# Substitutions in a nanobody designed against a PIN family toxin

The target was the toxin component of a toxin-antitoxin system, PIN family, from Pseudomonadota.

Target sequence: MRIVVDTNVFVSAALKDKSLPSIALHLTTQRAVLLKSVATEKQLLEVIARPYLASLIAAATSDWFKQLMAKAELVSITEKIAACRDTTDDKFLELAVNGHADFILTGDADLLVLNPFRGIPIVAPATFVQGASR

Starting nanobody (VHH), numbered sequentially along the chain: QVQLVESGGGSVQPGESLRLSCQASGRLSDIEALAWYRQAPGKQRELVARIHGEFLRRYGDSAWGRFTISRDNTRNTVYLQMTSLNVEDTAVYYCNGDLDFFASPGSEDGYWGRGTQVTVSS

Computed backbone of the complex, before any changes:
């Protein structure tokens, strides 16, 4: 199974241990192949390095995210997607389509409203944890 | 061994609807990944729809927007609801399953039904 994870799921998991985003992130990254693009990896690393967030995120969690990115499968983006109200979110759809993702994990309403996108499910952390608790 | 048996195939006219059923011999709730595949003559077998657990649904390009996969564990049955059928939907439709939620169904190692024929013609 191949997955795309929205940057906001990583941030939410980092800020609140044992939250639904944290549980979903652990389940998916232990059992599935995490996908990345140049753009999605860059965004994550920049966001967790912002001074406000860096002061709130444990060093071990930041190191864990860097390890996840190092092991993630890099996908080349050949087909561009323009579907989101916030165009900065198009990168997750591009990654999912070009990487043949099985689903996108996000809490962002602007992505969730597009579910399913070209047959690819877009799922909230709460929904995933409730349904996949095995 | 789990056995999967498809039914509900038949002949229909373009634009009509059809519902396929796949009955499991064991407990369907033990099968975490379920799929419908199809194969038309001279073509490769292709994904139609997939469900992981009871919620995570993925559709192939040809099915997206027209077909719906569902499961009813109390009836040990998985369904494919097909609408707006066209002649390109003519194929043998196969039920497939795997015990692992994170499996990629459609491999030769999964549980496969024998298929049910769907024919769309005027």
């Amino acid at each position: 199974m191949r997955i795309v994870v929205d940057t906001n799921v990583f941030v939410s998991a980092a800020l609140k241990d044992k939250s639904l985003p944290s549980i979903a992130l652990h389940l998916t990254t232990q059992r599935a192949v995490l996908l990345k693009s140049v753009a999605t990896e860059k965004q994550l690393l920049e966001v967790i390095a912002r001074p406000y967030l860096a002061s709130l995120i444990a060093a071990a969690t930041s190191d864990w995210f860097k390890q996840l990115m190092a092991k993630a499968e890099l996908v080349s983006i050949t087909e561009k997607i323009a579907a989101c109200r916030d165009t900065t979110d198009d990168k997750f759809l591009e990654l999912a389509v070009n990487g043949h993702a099985d689903f996108i994990l996000t809490g962002d309403a602007d992505l969730l409203v597009l579910n399913p996108f070209r047959g690819i499910p877009i799922v909230a952390p709460a929904t995933f944890v409730q349904g996949a608790s095995r | 061994q789990v056995q999967l048996v498809e039914s509900g195939g038949g002949s229909v006219q373009p634009g009509e609807s059809l519902r396929l059923s796949c009955q499991a011999s064991g407990r369907l709730s033990d099968i975490e990944a379920l799929a419908w595949y199809r194969q038309a003559p001279g073509k490769q077998r292709e994904l139609v729809a997939r469900i992981h657990g009871e919620f995570l649904r993925r559709y192939g390009d040809s099915a997206w927007g027209r077909f719906t996969i569902s499961r009813d564990n109390t009836r040990n049955t998985v369904y494919l609801q097909m609408t707006s059928l066209n002649v390109e939907d003519t194929a043998v439709y196969y039920c497939n399953g795997d015990l692992d939620f994170f499996a990629s169904p459609g491999s030769e190692d999964g549980y496969w039904g024998r298929g049910t024929q769907v024919t769309v013609s005027s």

All structures and binding changes were computed by structure prediction, not measured in the lab.

## Round 1: Phe102→Tyr

Phe102→Tyr in CDR3 sharply lowered predicted affinity relative to the starting design, the first parent sequence. The phenylalanine had rested against target Met1, Arg31 and Phe128. The variant could not be placed reliably, and the contacts did not explain why one added hydroxyl cost so much.

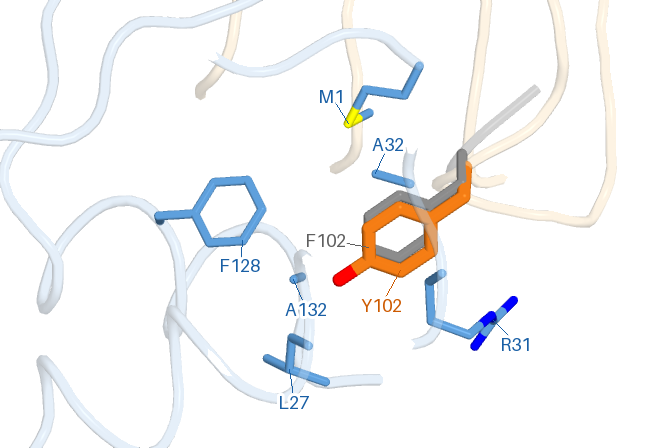
Phe102→Tyr near target Met1, Arg31 and Phe128, with the old side chain gray, the new one orange and target residues blue. Each close-up shows one of several predicted models, with close polar atoms joined by dashes; the text counts only contacts that most of the models share.

## Round 2: Tyr59→Met, Asp100→Ile, Phe102→Tyr

This variant showed a large loss in predicted affinity and had no dependable binding mode. Tyr59 in CDR2 had made a backbone hydrogen bond with target Gly119. Asp100 in CDR3 had formed a salt bridge with target Arg31, which isoleucine cannot do. Since Tyr102 alone was already costly, the other substitutions could not be judged.

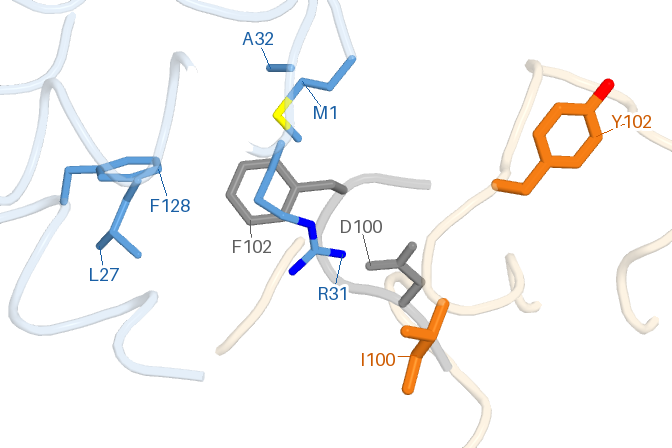
Phe102→Tyr and Asp100→Ile laid onto the parent's pose, near target Met1, Arg31 and Phe128.

## Round 3: Phe55→Trp, Arg57→Ile, Phe102→Tyr

These substitutions were predicted to strengthen binding, and all were carried into a new parent sequence. In CDR2, Trp55 kept phenylalanine's packing against target Val123, Thr127, Phe128 and Gly131. It added a hydrogen bond to the Gly131 backbone, presumably through the indole NH that phenylalanine lacks. Ile57, like the arginine, only grazed target Gly119 and Pro121.

Tyr102 retained the earlier ring contacts and gained a backbone hydrogen bond with target Met1. Its effect thus appeared to depend on the CDR2 changes, whose separate contributions were unknown.

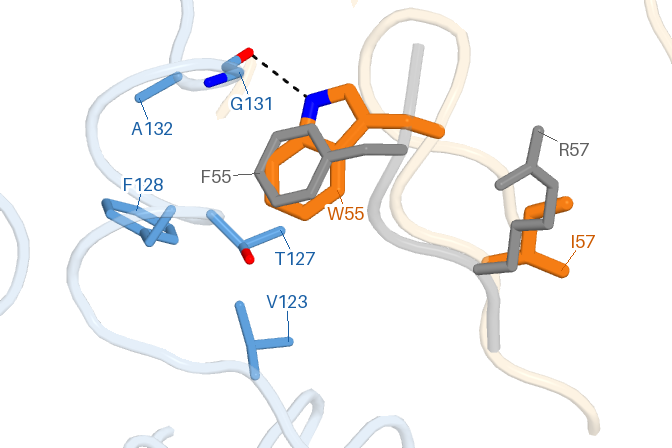
Phe55→Trp and Arg57→Ile, with target Val123, Thr127, Phe128 and Gly131.

## Round 4: Leu56→Ile, Arg58→Gln, Ser104→Phe

The predicted effect of this combination was strongly detrimental, and no reliable complex emerged. In CDR2, Leu56 had packed against target Phe103 and Pro121, while Arg58 had paired with target Asp102 and hydrogen-bonded to the target Ala101 backbone. Ser104 in CDR3 had bonded to the target Met1 backbone. Glutamine removed a charge and phenylalanine a hydroxyl, either of which could have contributed.

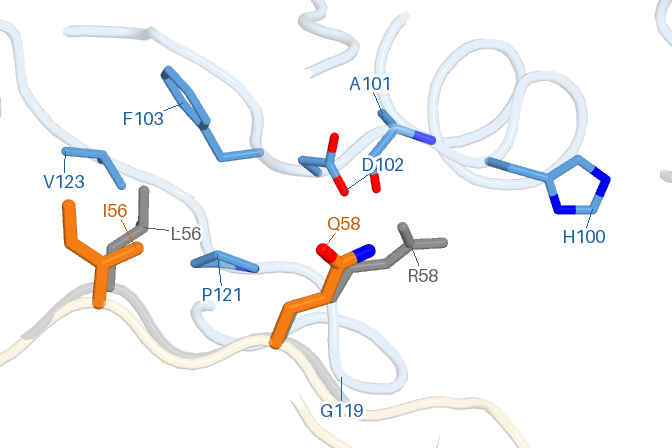
Leu56→Ile and Arg58→Gln laid onto the parent's pose, near target Asp102, Phe103 and Pro121.

## Round 5: Ile57→Val, Phe101→Leu, Tyr102→His

With these substitutions, predicted engagement with the target was severely impaired. Val57 remained peripheral, but the CDR3 contacts shifted. Phe101 had touched target Met1, Phe128, Ala132 and Ser133, whereas Leu101 packed against only Met1 and Arg31, with a backbone bond to Met1. His102 kept target Arg31 and bonded to the Gln30 backbone, but left Met1 and Phe128.

Binder Ser104 also lost its hydrogen bond. New contacts from binder Arg58 to target His100 and binder Asp61 to target Arg118 did not compensate. The smaller side chains may have covered the hydrophobic surface around Phe128 less well.

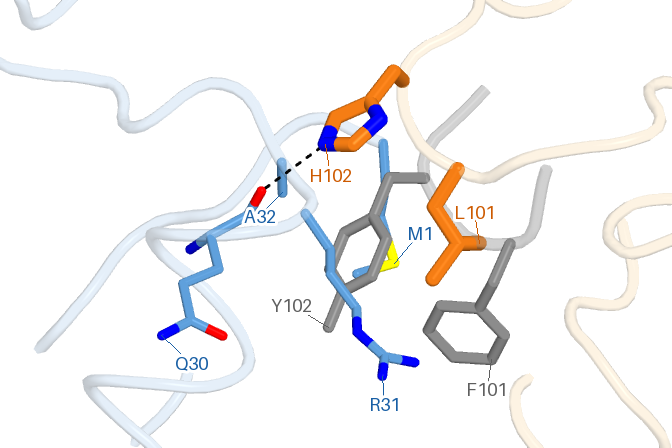
Tyr102→His and Phe101→Leu, with the old binder laid onto the new pose, near target Met1, Gln30 and Arg31.

## Round 6: Leu56→Ile

Leu56→Ile alone sharply reduced predicted affinity and left the pose uncertain. Isoleucine is similarly hydrophobic but branches closer to the backbone, suggesting that the site at target Phe103 and Pro121 was sensitive to shape. This substitution could by itself have accounted for round 4.

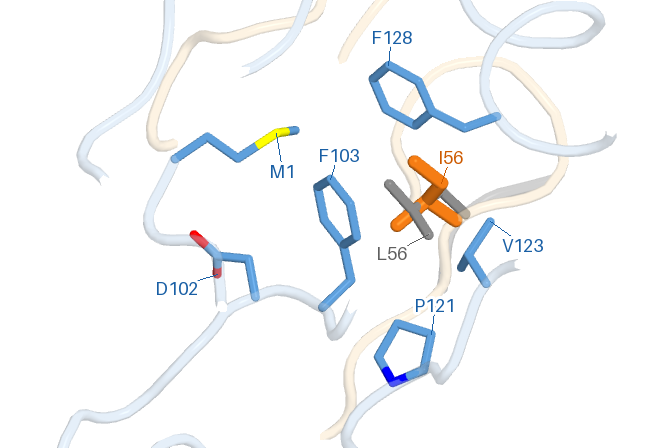
Leu56→Ile beside target Phe103, Pro121 and Val123.

## Round 7: His52→Tyr, Ile57→Val, Ser104→Gly

This variant showed a large loss in computed affinity, with no well-defined complex. His52 in CDR2 had lain against target Met1, and Ile57 had made little contact. Tyrosine added bulk, while glycine removed the Ser104 hydroxyl near the Met1 backbone. Their effects could not be separated.

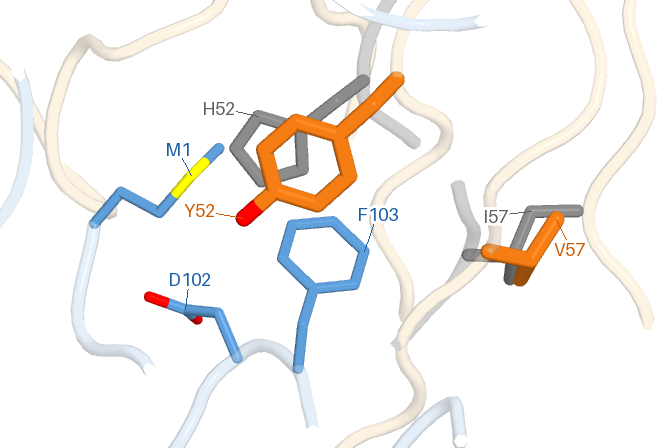
His52→Tyr and Ile57→Val, with target Met1, Asp102 and Phe103.

## Round 8: Arg58→Ala, Tyr102→Thr, Pro105→Thr

In the computational screen, this set was predicted to weaken binding greatly, and its placement was unreliable. Alanine could not reproduce the Arg58 salt bridge with target Asp102, and threonine lacked the ring that had met target Met1, Arg31 and Phe128. Pro105 in CDR3 had only brushed target Asp102, though it may have stiffened the loop.

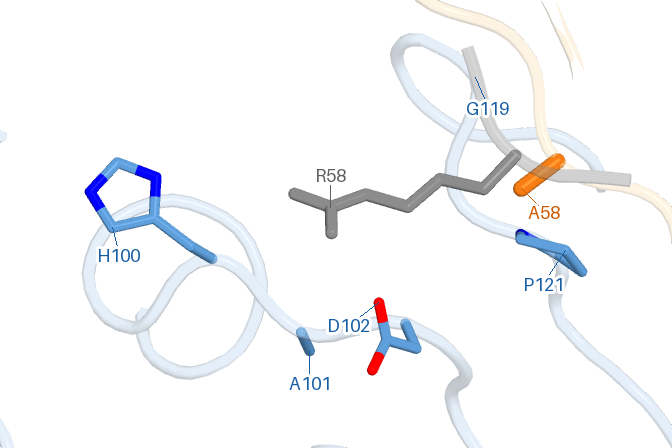
Arg58→Ala near target His100, Ala101, Asp102 and Pro121.

## Round 9: Tyr102→Glu

The effect of Tyr102→Glu on predicted binding was highly unfavorable, leaving no credible pose. Glutamate might have paired with target Arg31, but it replaced a ring that also lay against target Met1 and Phe128. These nonpolar neighbors probably suited a charge poorly.

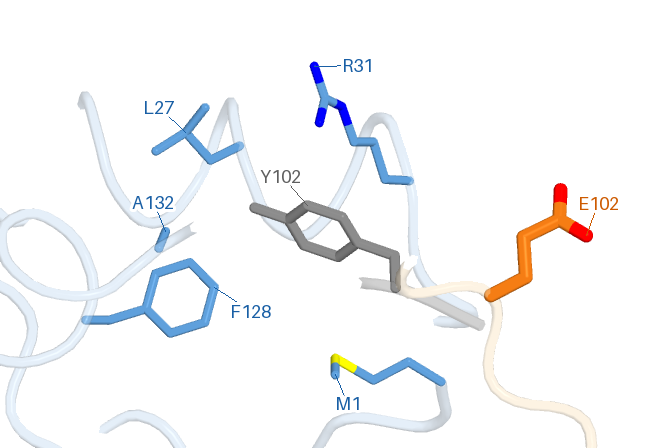
Tyr102→Glu laid onto the parent's pose, near target Met1, Arg31 and Phe128.

## Round 10: Ala103→Val

With Ala103→Val in CDR3, engagement was predicted to be impaired. Both residues made only marginal contact with target Met1. Binder Arg58 gained packing against target Ala101, and binder Ser104 a hydrogen bond to target Asp102, so the contacts did not explain the decline.

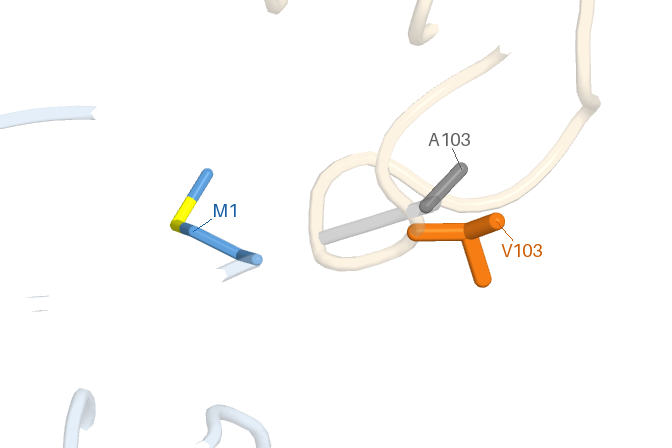
Ala103→Val beside target Met1.

## Round 11: Trp55→Arg, Tyr59→Phe, Phe101→Tyr

Predicted affinity fell steeply with these substitutions, and the binder could not be positioned with confidence. Arginine put a charge where Trp55 had covered a largely nonpolar helical surface, and Tyr101 added a hydroxyl near target Phe128 and Ala132. Either could have interfered with packing. Phe59 could in principle have kept the backbone bond to target Gly119.

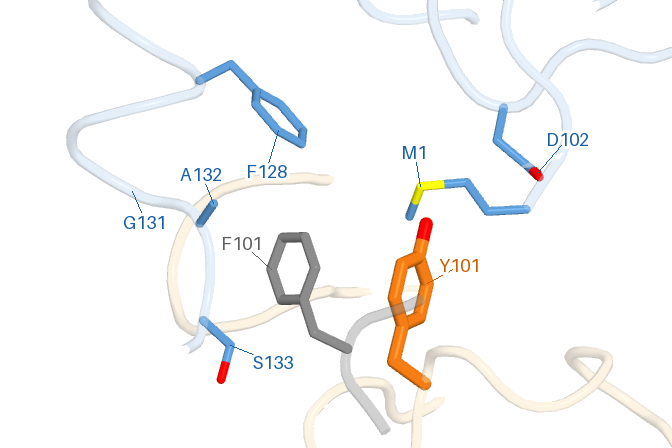
Phe101→Tyr laid onto the parent's pose, near target Met1, Phe128 and Ala132.

## Round 12: Glu32→Tyr, His52→Tyr, Phe101→Asp

This variant suffered a large loss in modelled affinity and gave no trustworthy pose. Glu32 in CDR1 had scarcely reached target Ser133, and His52 had contacted target Met1. Replacing Phe101 with a short carboxylate beside target Met1 and Phe128 was a plausible cause, but was not tested alone.

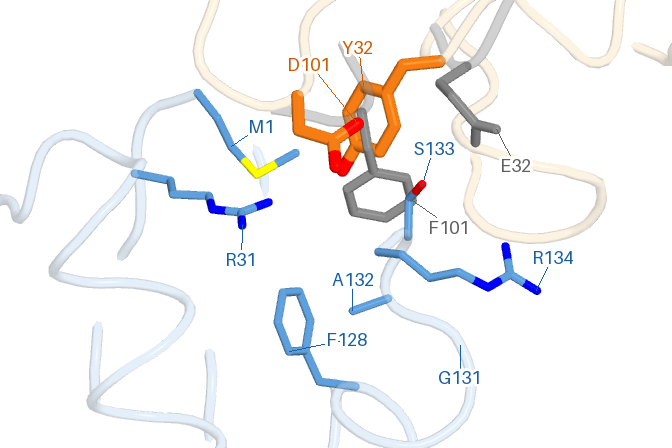
Phe101→Asp and Glu32→Tyr laid onto the parent's pose, near target Met1, Phe128, Ser133 and Arg134.

## Round 13: Leu56→Trp, Phe101→Trp, Tyr102→Gly

These substitutions were predicted to weaken binding markedly, and the complex was poorly defined. Tryptophans may have crowded the sites at target Phe103 and Phe128 that Leu56 and Phe101, respectively, had occupied. Glycine also removed the Tyr102 ring from target Met1, Arg31 and Phe128.

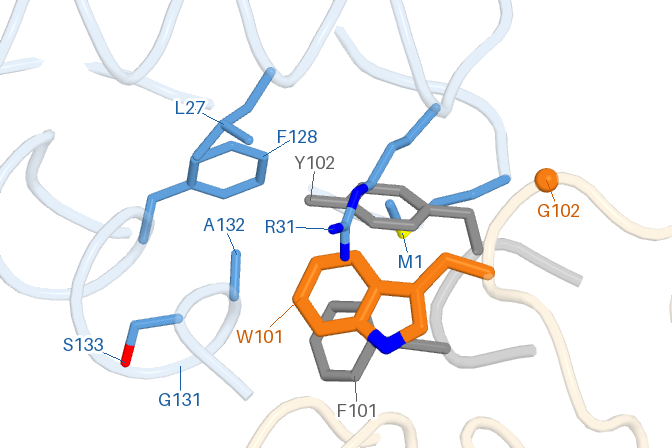
Phe101→Trp and Tyr102→Gly, with target Met1, Arg31, Phe128 and Ala132.

## Round 14: His52→Phe

The predicted effect of His52→Phe was favorable, and the variant became the parent sequence. Phe52 kept the contact with target Met1 and extended it to target Asp102, while binder Arg58 gained packing against target His100. A nonpolar ring probably suited the methionine better. Tyrosine had appeared here only alongside other substitutions, so its hydroxyl could not be blamed for the earlier losses.

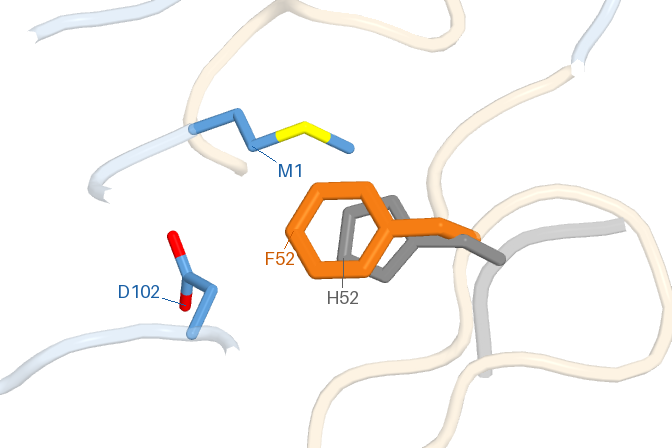
His52→Phe beside target Met1 and Asp102.

## Round 15: Leu56→Pro, Arg58→Asn, Phe101→Trp

With this combination, predicted engagement was heavily impaired and no reliable pose remained. Proline may have distorted CDR2 where Leu56 met target Phe103 and Pro121. Asparagine lacked the reach and charge with which Arg58 had engaged target His100 and Asp102. Trp101 again added bulk near target Phe128.

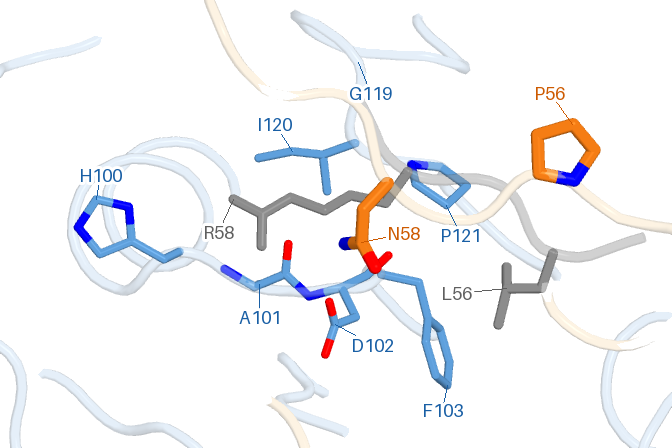
Arg58→Asn and Leu56→Pro laid onto the parent's pose, near target His100, Asp102, Phe103 and Pro121.

## Round 16: Phe52→Arg, Tyr102→Glu, Ala103→Ile

Predicted affinity dropped sharply with this set, and the binding mode was unresolved. Charges replaced two rings that had contacted target Met1, one of which, Tyr102, had also reached target Leu27, Arg31 and Phe128. Glutamate at binder position 102 and a branched residue at 103 had each been unfavorable before, so the contribution of Arg52 was unclear.

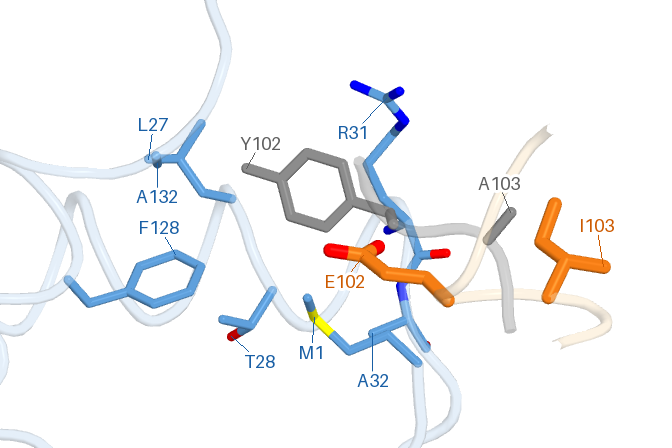
Tyr102→Glu and Ala103→Ile laid onto the parent's pose, near target Met1, Leu27, Arg31 and Phe128.

## Round 17: Asp100→Gly

Variant Asp100→Gly showed a large loss in predicted affinity. The salt bridge with target Arg31 disappeared, and glycine made no lasting contact. Binder Phe101 also lost target Phe128 and Ala132, and Tyr102 lost its backbone bond with target Met1. The aspartate therefore seemed to help hold CDR3 in place, although glycine's flexibility could also have contributed.

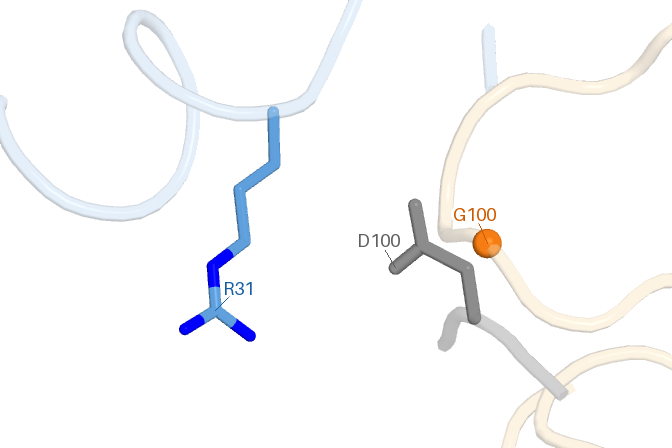
Asp100→Gly near target Arg31.

## Round 18: Ala33→Val, Glu54→Asp, Gly106→Glu

These substitutions were predicted to strengthen binding, and all were retained. In CDR2, Glu54 had made no persistent contact, whereas the shorter Asp54 formed a salt bridge with target Arg134. Positions 33 in CDR1 and 106 in CDR3 had no stable target contact before or after. Binder Phe101 lost target Ala132, and Tyr102 lost target Phe128. The new charge pair may have outweighed these losses, but was not isolated.

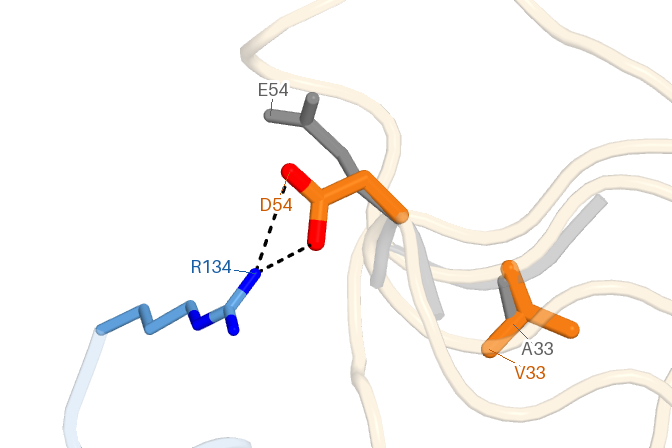
Glu54→Asp and Ala33→Val, with target Arg134.

## Final design and target preferences

The round 18 variant was the best overall, with a confidently modelled interface and far better predicted binding than the start. It carried Ala33→Val, His52→Phe, Glu54→Asp, Phe55→Trp, Arg57→Ile, Phe102→Tyr and Gly106→Glu.

Final sequence: QVQLVESGGGSVQPGESLRLSCQASGRLSDIEVLAWYRQAPGKQRELVARIFGDWLIRYGDSAWGRFTISRDNTRNTVYLQMTSLNVEDTAVYYCNGDLDFYASPESEDGYWGRGTQVTVSS

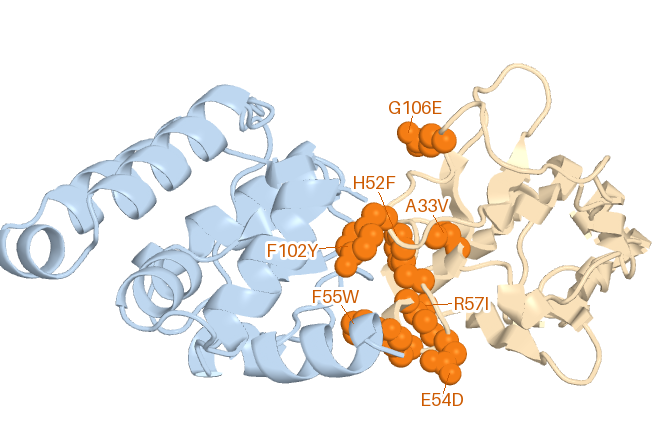
The final complex, with the target pale blue, the binder pale orange and side chains differing from the start as orange spheres.

The predictions favored aromatic coverage of target Met1, Phe128 and their neighbors by binder Phe52, Trp55, Phe101 and Tyr102, the last only in company with the round 3 CDR2 changes. They also favored leucine at binder position 56, against target Phe103 and Pro121, and alanine over valine at binder position 103.

Complementary charges accompanied this packing: binder Asp100 with target Arg31, binder Arg50 and Arg58 with target Asp102, binder Asp54 with target Arg134, and binder Asp61 with target Arg118. Only the Asp100 pair was probed by a lone substitution. Binder Tyr59 and framework Trp64 engaged the target loop around Gly119.

The predictions argued most directly against early side-chain branching at binder position 56, glutamate at 102 and removal of Asp100. Replacing Arg58 or Phe101 was also disfavored, though only in combination with other substitutions.